Scientist: The target is a thiol oxidase from a viral metagenome, possibly one domain of it: MSPSQWGPPTWIFIHTLVAKIKDDQFPAIGQQVISHIIQICMFLPCPECSIHAKQFWTNVNTKNIQSKQDLINLIFVFHNSINKRRGVRPFKYVDLQYYDTLNLIETFNNFARNFNTNGNMKLLTESFHRGRLLQTLRVWLMSNLSKFNL

The starting minibinder is: MSDKERQKERAKEIFRMILRLFPARNEEQKRRKEELYKEHKRIVDEIAKEDEEAYDEVLAEFLESMLDVLQEPR

Predicted starting complex, target first:
Amino acid sequence: MSPSQWGPPTWIFIHTLVAKIKDDQFPAIGQQVISHIIQICMFLPCPECSIHAKQFWTNVNTKNIQSKQDLINLIFVFHNSINKRRGVRPFKYVDLQYYDTLNLIETFNNFARNFNTNGNMKLLTESFHRGRLLQTLRVWLMSNLSKFNL
Amino acid sequence: MSDKERQKERAKEIFRMILRLFPARNEEQKRRKEELYKEHKRIVDEIAKEDEEAYDEVLAEFLESMLDVLQEPR
């Protein structure tokens, strides 16, 4: 149940963030986008989910990611590696077109609303770190908004 | 060979060309990779409209091959 609340908004934001990078801005911002996506994965509201995401990203050779299309494909593969672990059918490549139709700011707001949920006392430290991550990400996104198609 | 089978094999061939450009080593190769991505997408989108089984086959090769490339050591 918990992954069903934060999972879809998180994936929608990540795919939309990448889809909205202006093609000519990828050299300037692409590695920063990757860094923020990795940070989101480090602090997922499910510690087991974070462990699996860390394992995937530890093995990625980021020098191979030189363009927006490379990054789109990386996120597609990452998402489907998670679906495979969950026993869910891979989503289709054509479904990536859906993210082109969304508004980046709206997807961020929905992601942020669902990402930092307080459950119990054992999660308070993680909630603090997720709050800091979200604020850092919000500032960065607003500072770089001109590099994205909204 | 039918037109549909030709499209499927063309899509697979173009994708293999893309994989040989991970990484692209200069600006000419970067532009070539972008052109190949555009052609691959055009063909794959056409296949998806007409033949779902062929589309699934092309996609399966895409997923398998991409994963291997992304996880190679630096």

Colleague: All structures and binding outcomes here are computational estimates, and none has been measured.

Scientist: True or false: swapping Y37->L in the binder's second helix strengthens predicted binding.

Colleague: False; it gets weaker. The tyrosine lies against target Q69 and hydrogen-bonds to target D70 and N73. Leucine's side chain cannot make those bonds, which may be why no reliable binding pose emerges. The starting design remains the current lead.

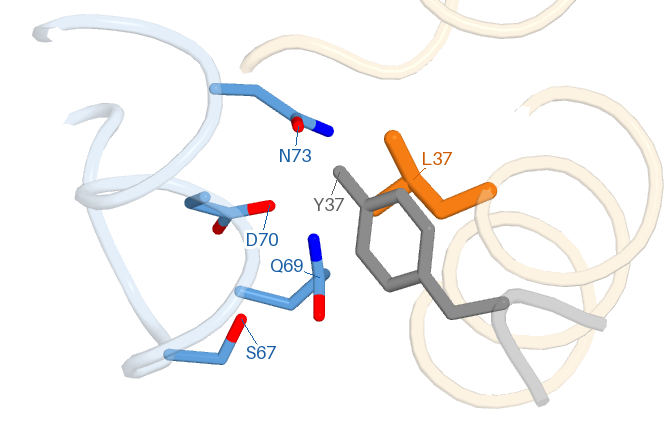
Binder swap Y37->L near target Q69, D70 and N73, with the old side chain gray, the new one orange and target residues blue. The close-ups each come from a single predicted structure, whose polar contacts are dashed; a bond that most other predictions lack is treated as absent in the text.

Scientist: Is the binder predicted to be worse after M66->N, in its third helix?

Colleague: Yes, it's worse. Methionine rests on target N73 and V77, while the variant's placement is uncertain. Short, polar asparagine is probably a poor substitute for that flexible, greasy chain.

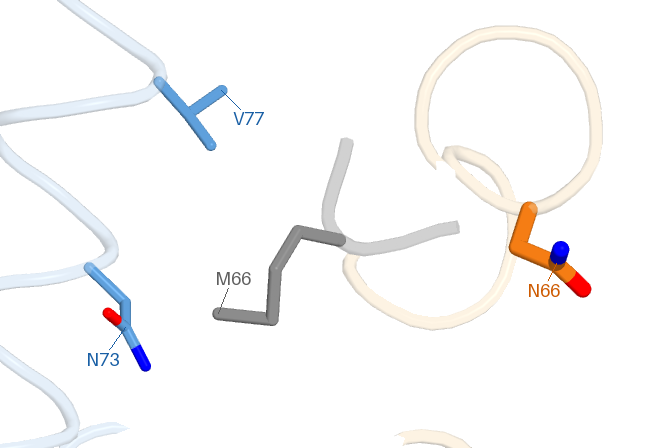
M66->N overlaid on the earlier pose, beside target N73 and V77.

Scientist: How is modelled binding affected by Y37->I in the second helix, with D56->W and Q71->I in the third?

Colleague: Negatively, and the pose is again unreliable. Besides the tyrosine's hydrogen bonds, the swaps remove D56's salt bridge to target R89 and replace the glutamine touching target N59. Three polar groups go at once, so the blame can't be divided.

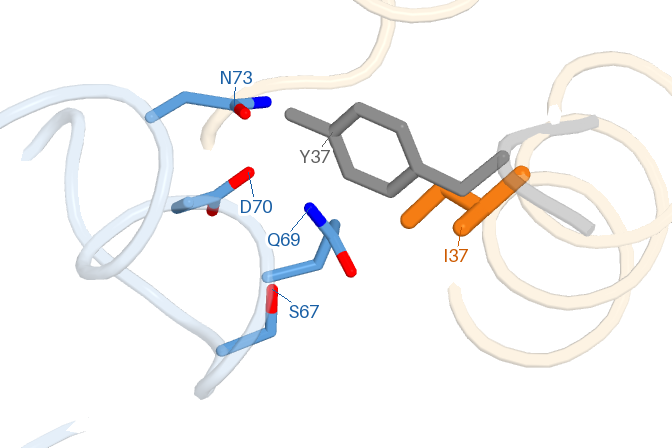
Y37->I overlaid on the earlier pose, near target Q69, D70 and N73.

Scientist: Does E52->D, in the third helix, improve predicted affinity?

Colleague: Yes, it improves. Glutamate only grazes target K92, whereas aspartate forms a salt bridge with it. The charge is the same, so the shorter chain seems to position it better. This becomes the current lead.

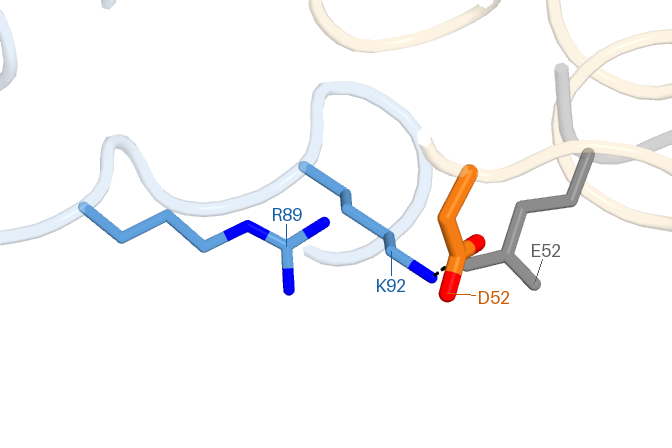
E52->D near target R89 and K92.

Scientist: True or false: K33->T and E34->R in the second helix, plus L70->R in the third, strengthen computed binding.

Colleague: False; it gets much weaker, with no dependable pose. Binder K33 had a salt bridge to target D70, binder E34 brushed target S67 and Q69, and binder L70 sat against target L74. Losing an ion pair and putting a charge in a greasy spot could both hurt.

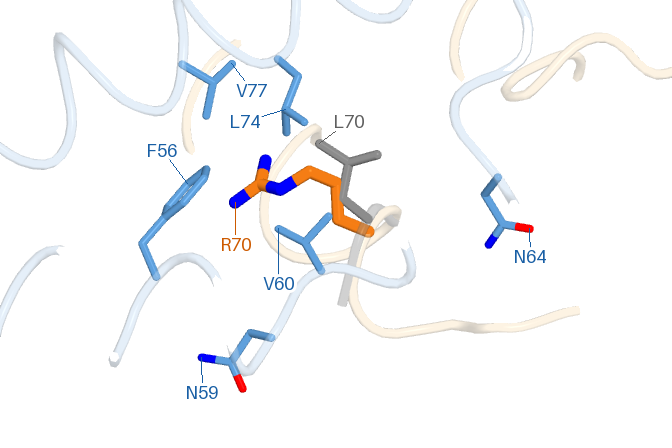
L70->R among target F56, N64, L74 and V77.

Scientist: Is the binder expected to be worse than the current lead after A24->S in a loop and L70->F?

Colleague: No, it's far better, and both swaps carry forward. Serine keeps alanine's backbone hydrogen bond to target Q66. Phenylalanine keeps leucine's backbone bond to target N61 and extends its packing from target L74 to N64, I65, D70 and N73. Binder Q71 also gains a bond to target F56's backbone. The ring plausibly fills the site better, though this trial doesn't separate the swaps.

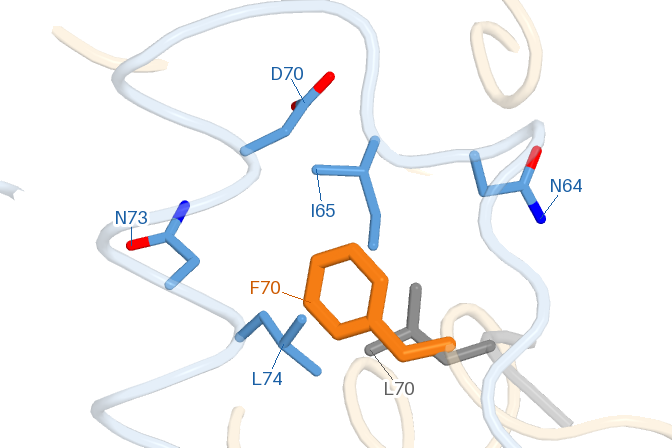
L70->F among target N64, I65, D70, N73 and L74.

Scientist: What do A48->S in the second helix, D56->W and Q71->R do to predicted binding?

Colleague: They weaken it greatly. Binder position 48 stays clear of the target. Tryptophan trades the salt bridge with target R89 for packing on R89, P90 and K92. Arginine still touches target N59 but loses glutamine's bond and packing with target F56. Several binder residues also slip off target N64. The lost polar contacts may matter, but no swap is isolated.

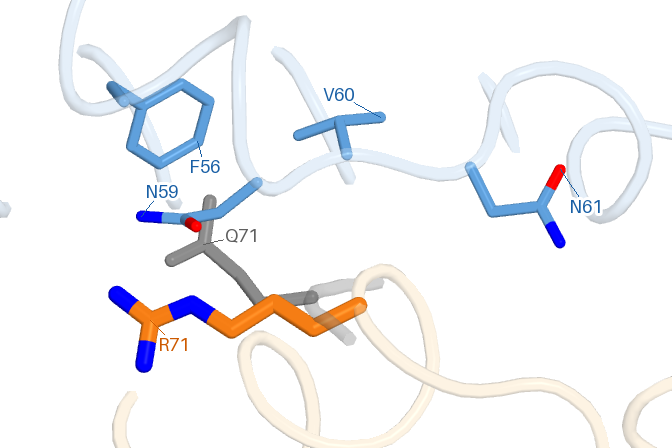
Q71->R near target F56, N59, V60 and N61.

Scientist: Do E72->R, P73->K and R74->N, in the binder's tail, raise modelled affinity?

Colleague: Yes, it rises, making this the current lead. Binder position 72 exchanges a backbone bond with target N59 for backbone bonds to target N61 and N64. Lysine grazes target N61, where proline had no steady contact. Asparagine bonds to target N64, where arginine merely brushed N59, and binder F70's backbone bonds to N64 too. Together, the swaps seem to fit the tail to this asparagine-rich stretch.

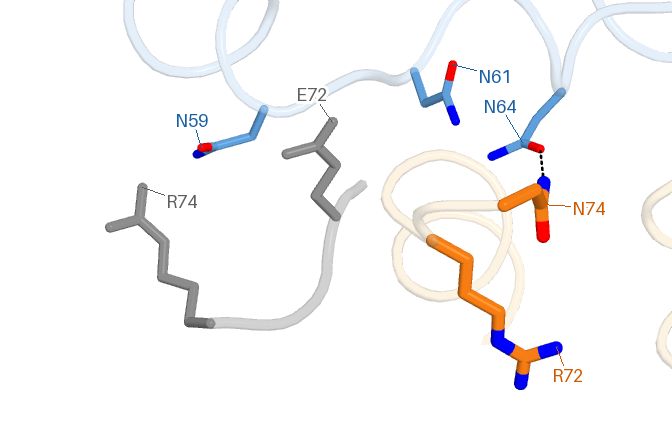
E72->R and R74->N beside target N59, N61 and N64.

Scientist: True or false: H40->F in the second helix and V69->A in the third strengthen predicted binding.

Colleague: False; it's essentially unchanged, so the current lead stays. Phenylalanine just reaches target Y93, where histidine had no stable contact. Alanine preserves valine's bond to target N64, which uses the binder's backbone. New contacts with target Y93, V94 and Q97 may offset packing lost at target N73.

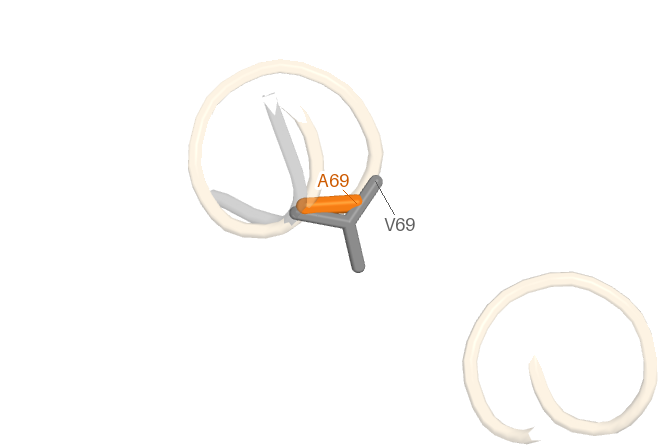
V69->A, with no target residue close enough to be drawn.

Scientist: Is the binder computed to be worse after F62->L and L63->V, in the third helix?

Colleague: Yes, much worse. Phenylalanine spans target N73, F76 and Y93, but leucine reaches only F76. Binder L63 covers target F76, V77 and N80, while valine scarcely meets V77. Both replacements are hydrophobic, so this patch apparently needs bulk and reach too.

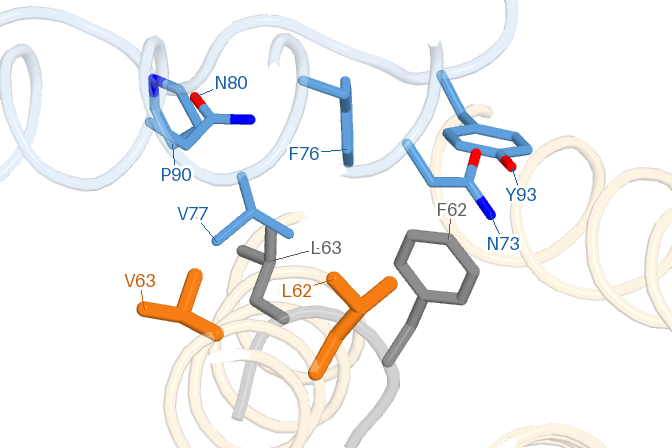
F62->L and L63->V facing target N73, F76, V77, N80 and Y93.

Scientist: How does the loop swap F22->V affect expected binding?

Colleague: It lowers it sharply. The ring leans on target D70, whereas valine only skims target D70 and N64. Binder F70 also loses its backbone bond to target N64, despite some new packing elsewhere. The large ring may brace this part of the interface.

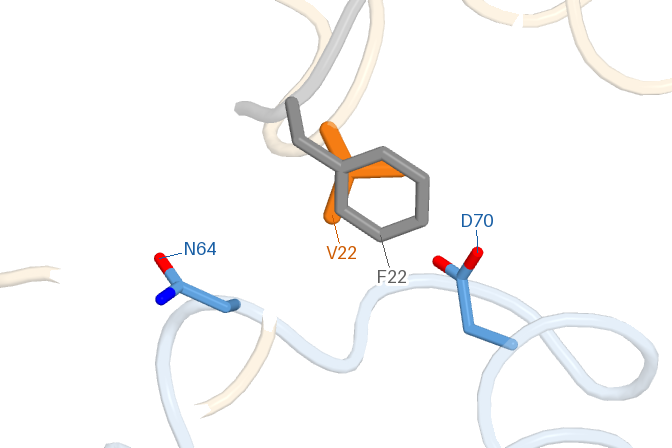
F22->V near target N64 and D70.

Scientist: Does D45->K, in the second helix, improve predicted affinity?

Colleague: No, it drops. Aspartate lightly touches target V94 and lysine lightly touches target Q97, while binder K41 gains a hydrogen bond to target Q69. These contacts don't explain the decline.

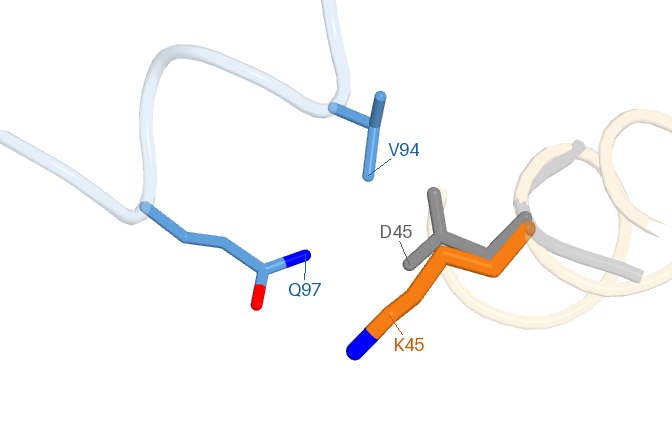
D45->K near target V94 and Q97.

Scientist: True or false: Y55->M, in the third helix, strengthens modelled binding.

Colleague: False; it gets far weaker. Tyrosine hydrogen-bonds to the backbone of target Y93, and methionine makes no lasting contact. A hydroxyl held out on a rigid ring appears to anchor this end of the binder.

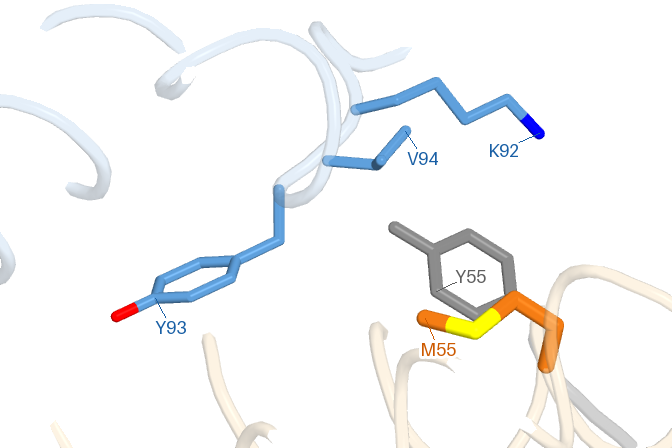
Y55->M near target K92, Y93 and V94.

Scientist: Is the binder predicted to be worse after F22->N together with K41->Q in the second helix?

Colleague: Yes, by a wide margin. Glutamine packs against target Y93 as lysine did. Asparagine replaces the ring's packing on target D70 with glancing contacts to N64, Q66 and D70. That echoes the valine trial and suggests binder position 22 needs bulk, though the glutamine may contribute.

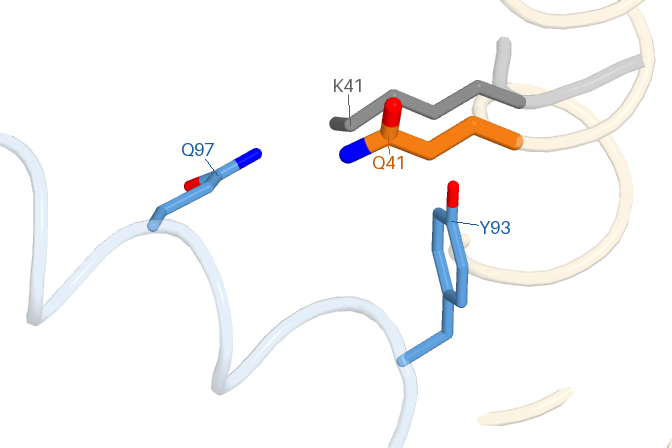
K41->Q near target Y93 and Q97.

Scientist: How is computed binding affected by the loop swap S24->H?

Colleague: It isn't, really, and serine stays. Histidine retains the backbone bond to target Q66 and adds side-chain bonding and packing there, but binder E34 loses its hydrogen bond to target S67. The gains and losses may cancel.

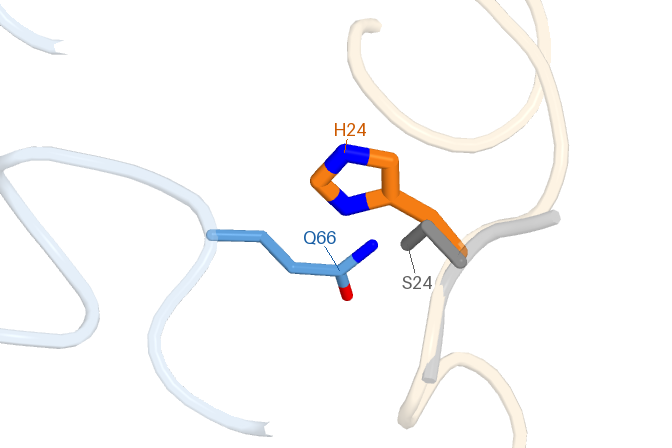
S24->H beside target Q66.

Scientist: Do the reversions F70->L and N74->R improve predicted affinity?

Colleague: No, it falls steeply. Leucine keeps the backbone bond to target N61 and packing on target L74, but loses the ring's contacts with target I65, D70 and N73 and the backbone bond to N64. Arginine loses asparagine's bond to target N64 and finds no steady partner. Either loss could matter.

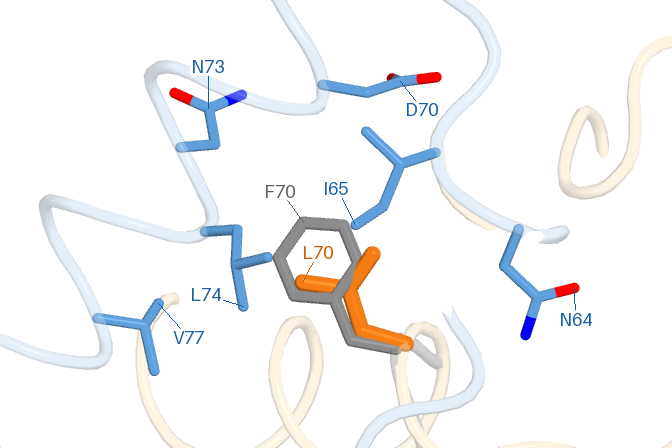
F70->L among target N64, I65, D70, N73 and L74.

Scientist: True or false: L63->Y and L67->M in the third helix, with R72->A in the tail, strengthen expected binding.

Colleague: False; it's much weaker. Tyrosine keeps target V77 and N80 but loses F76, while methionine meets target F56 and V77 just as leucine did. Alanine retains the backbone bond to target N61, but it and binder F70 both lose theirs to N64. Since valine also lost target F76, binder position 63 may need leucine's shape, although neither trial changes it alone.

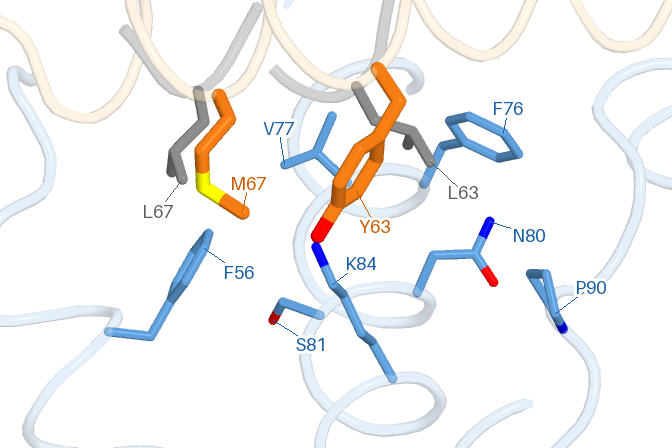
L63->Y and L67->M facing target F56, F76, V77 and N80.

Scientist: Is the binder modelled as worse than the current lead after F70->Y?

Colleague: Yes, it's worse. Tyrosine still packs on target I65, N73 and L74 and adds hydrogen bonds to the backbone of target D70 and L74. However, it loses packing on target D70 and its own backbone bond to target N64. The hydroxyl may shift a snug ring and be costly to bury.

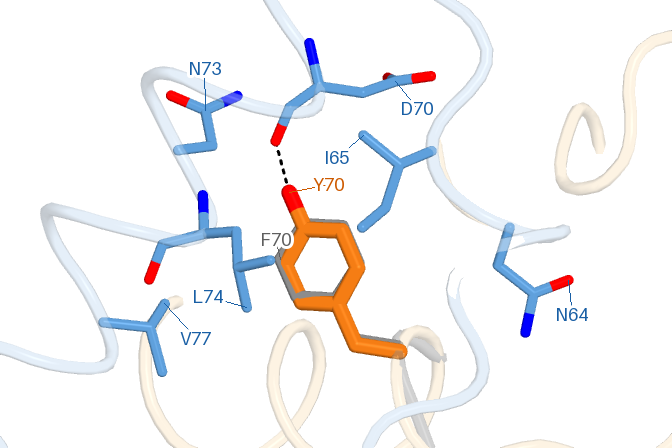
F70->Y among target N64, I65, D70, N73 and L74.

Scientist: Which design comes out best overall?

Colleague: The one carrying A24->S, E52->D, L70->F, E72->R, P73->K and R74->N. It has a confidently modelled interface and is predicted to bind far better than the start: MSDKERQKERAKEIFRMILRLFPSRNEEQKRRKEELYKEHKRIVDEIAKEDDEAYDEVLAEFLESMLDVFQRKN

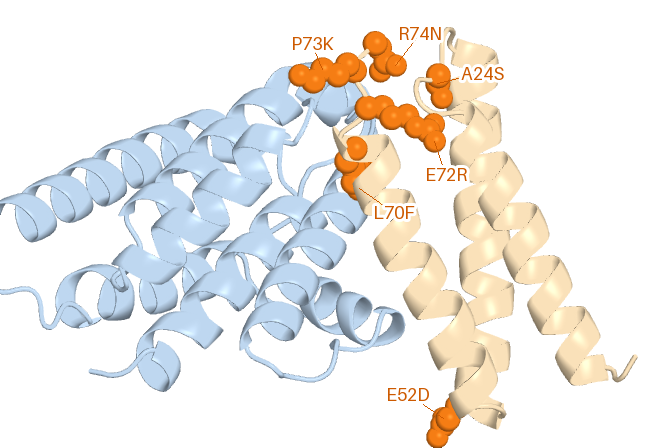
The final complex, with the target pale blue, the binder pale orange and side chains that differ from the start as orange spheres.

Scientist: So what does this target want from a binder?

Colleague: The predictions favor a well-fitted hydrophobic face on the binder's third helix. Binder L59, F62, L63, M66 and L67 cover the patch around target F56, N73, F76, V77 and Y93, while binder F70 settles between target I65 and L74. Binder F22 supplies another large ring against target D70.

Around that core, they favor tyrosine at binder positions 37 and 55, bonding to target D70 and the backbone of Y93, and binder K33 pairing with target D70. The binder's stretch from V69 to N74 should offer hydrogen bonds, mostly from its backbone, to target N61 and N64. Aspartate is preferred to glutamate at binder position 52, although its salt bridge isn't a steady feature of the final model. Binder positions 24, 40 and 69 tolerate the changes tried.

The predictions argue against shrinking the core side chains or F22, putting polar groups at binder positions 66 or 70, replacing either anchoring tyrosine with a purely greasy residue, and introducing lysine at binder position 45. Extra hydrogen bonds alone don't guarantee better predicted binding, particularly when existing contacts are lost.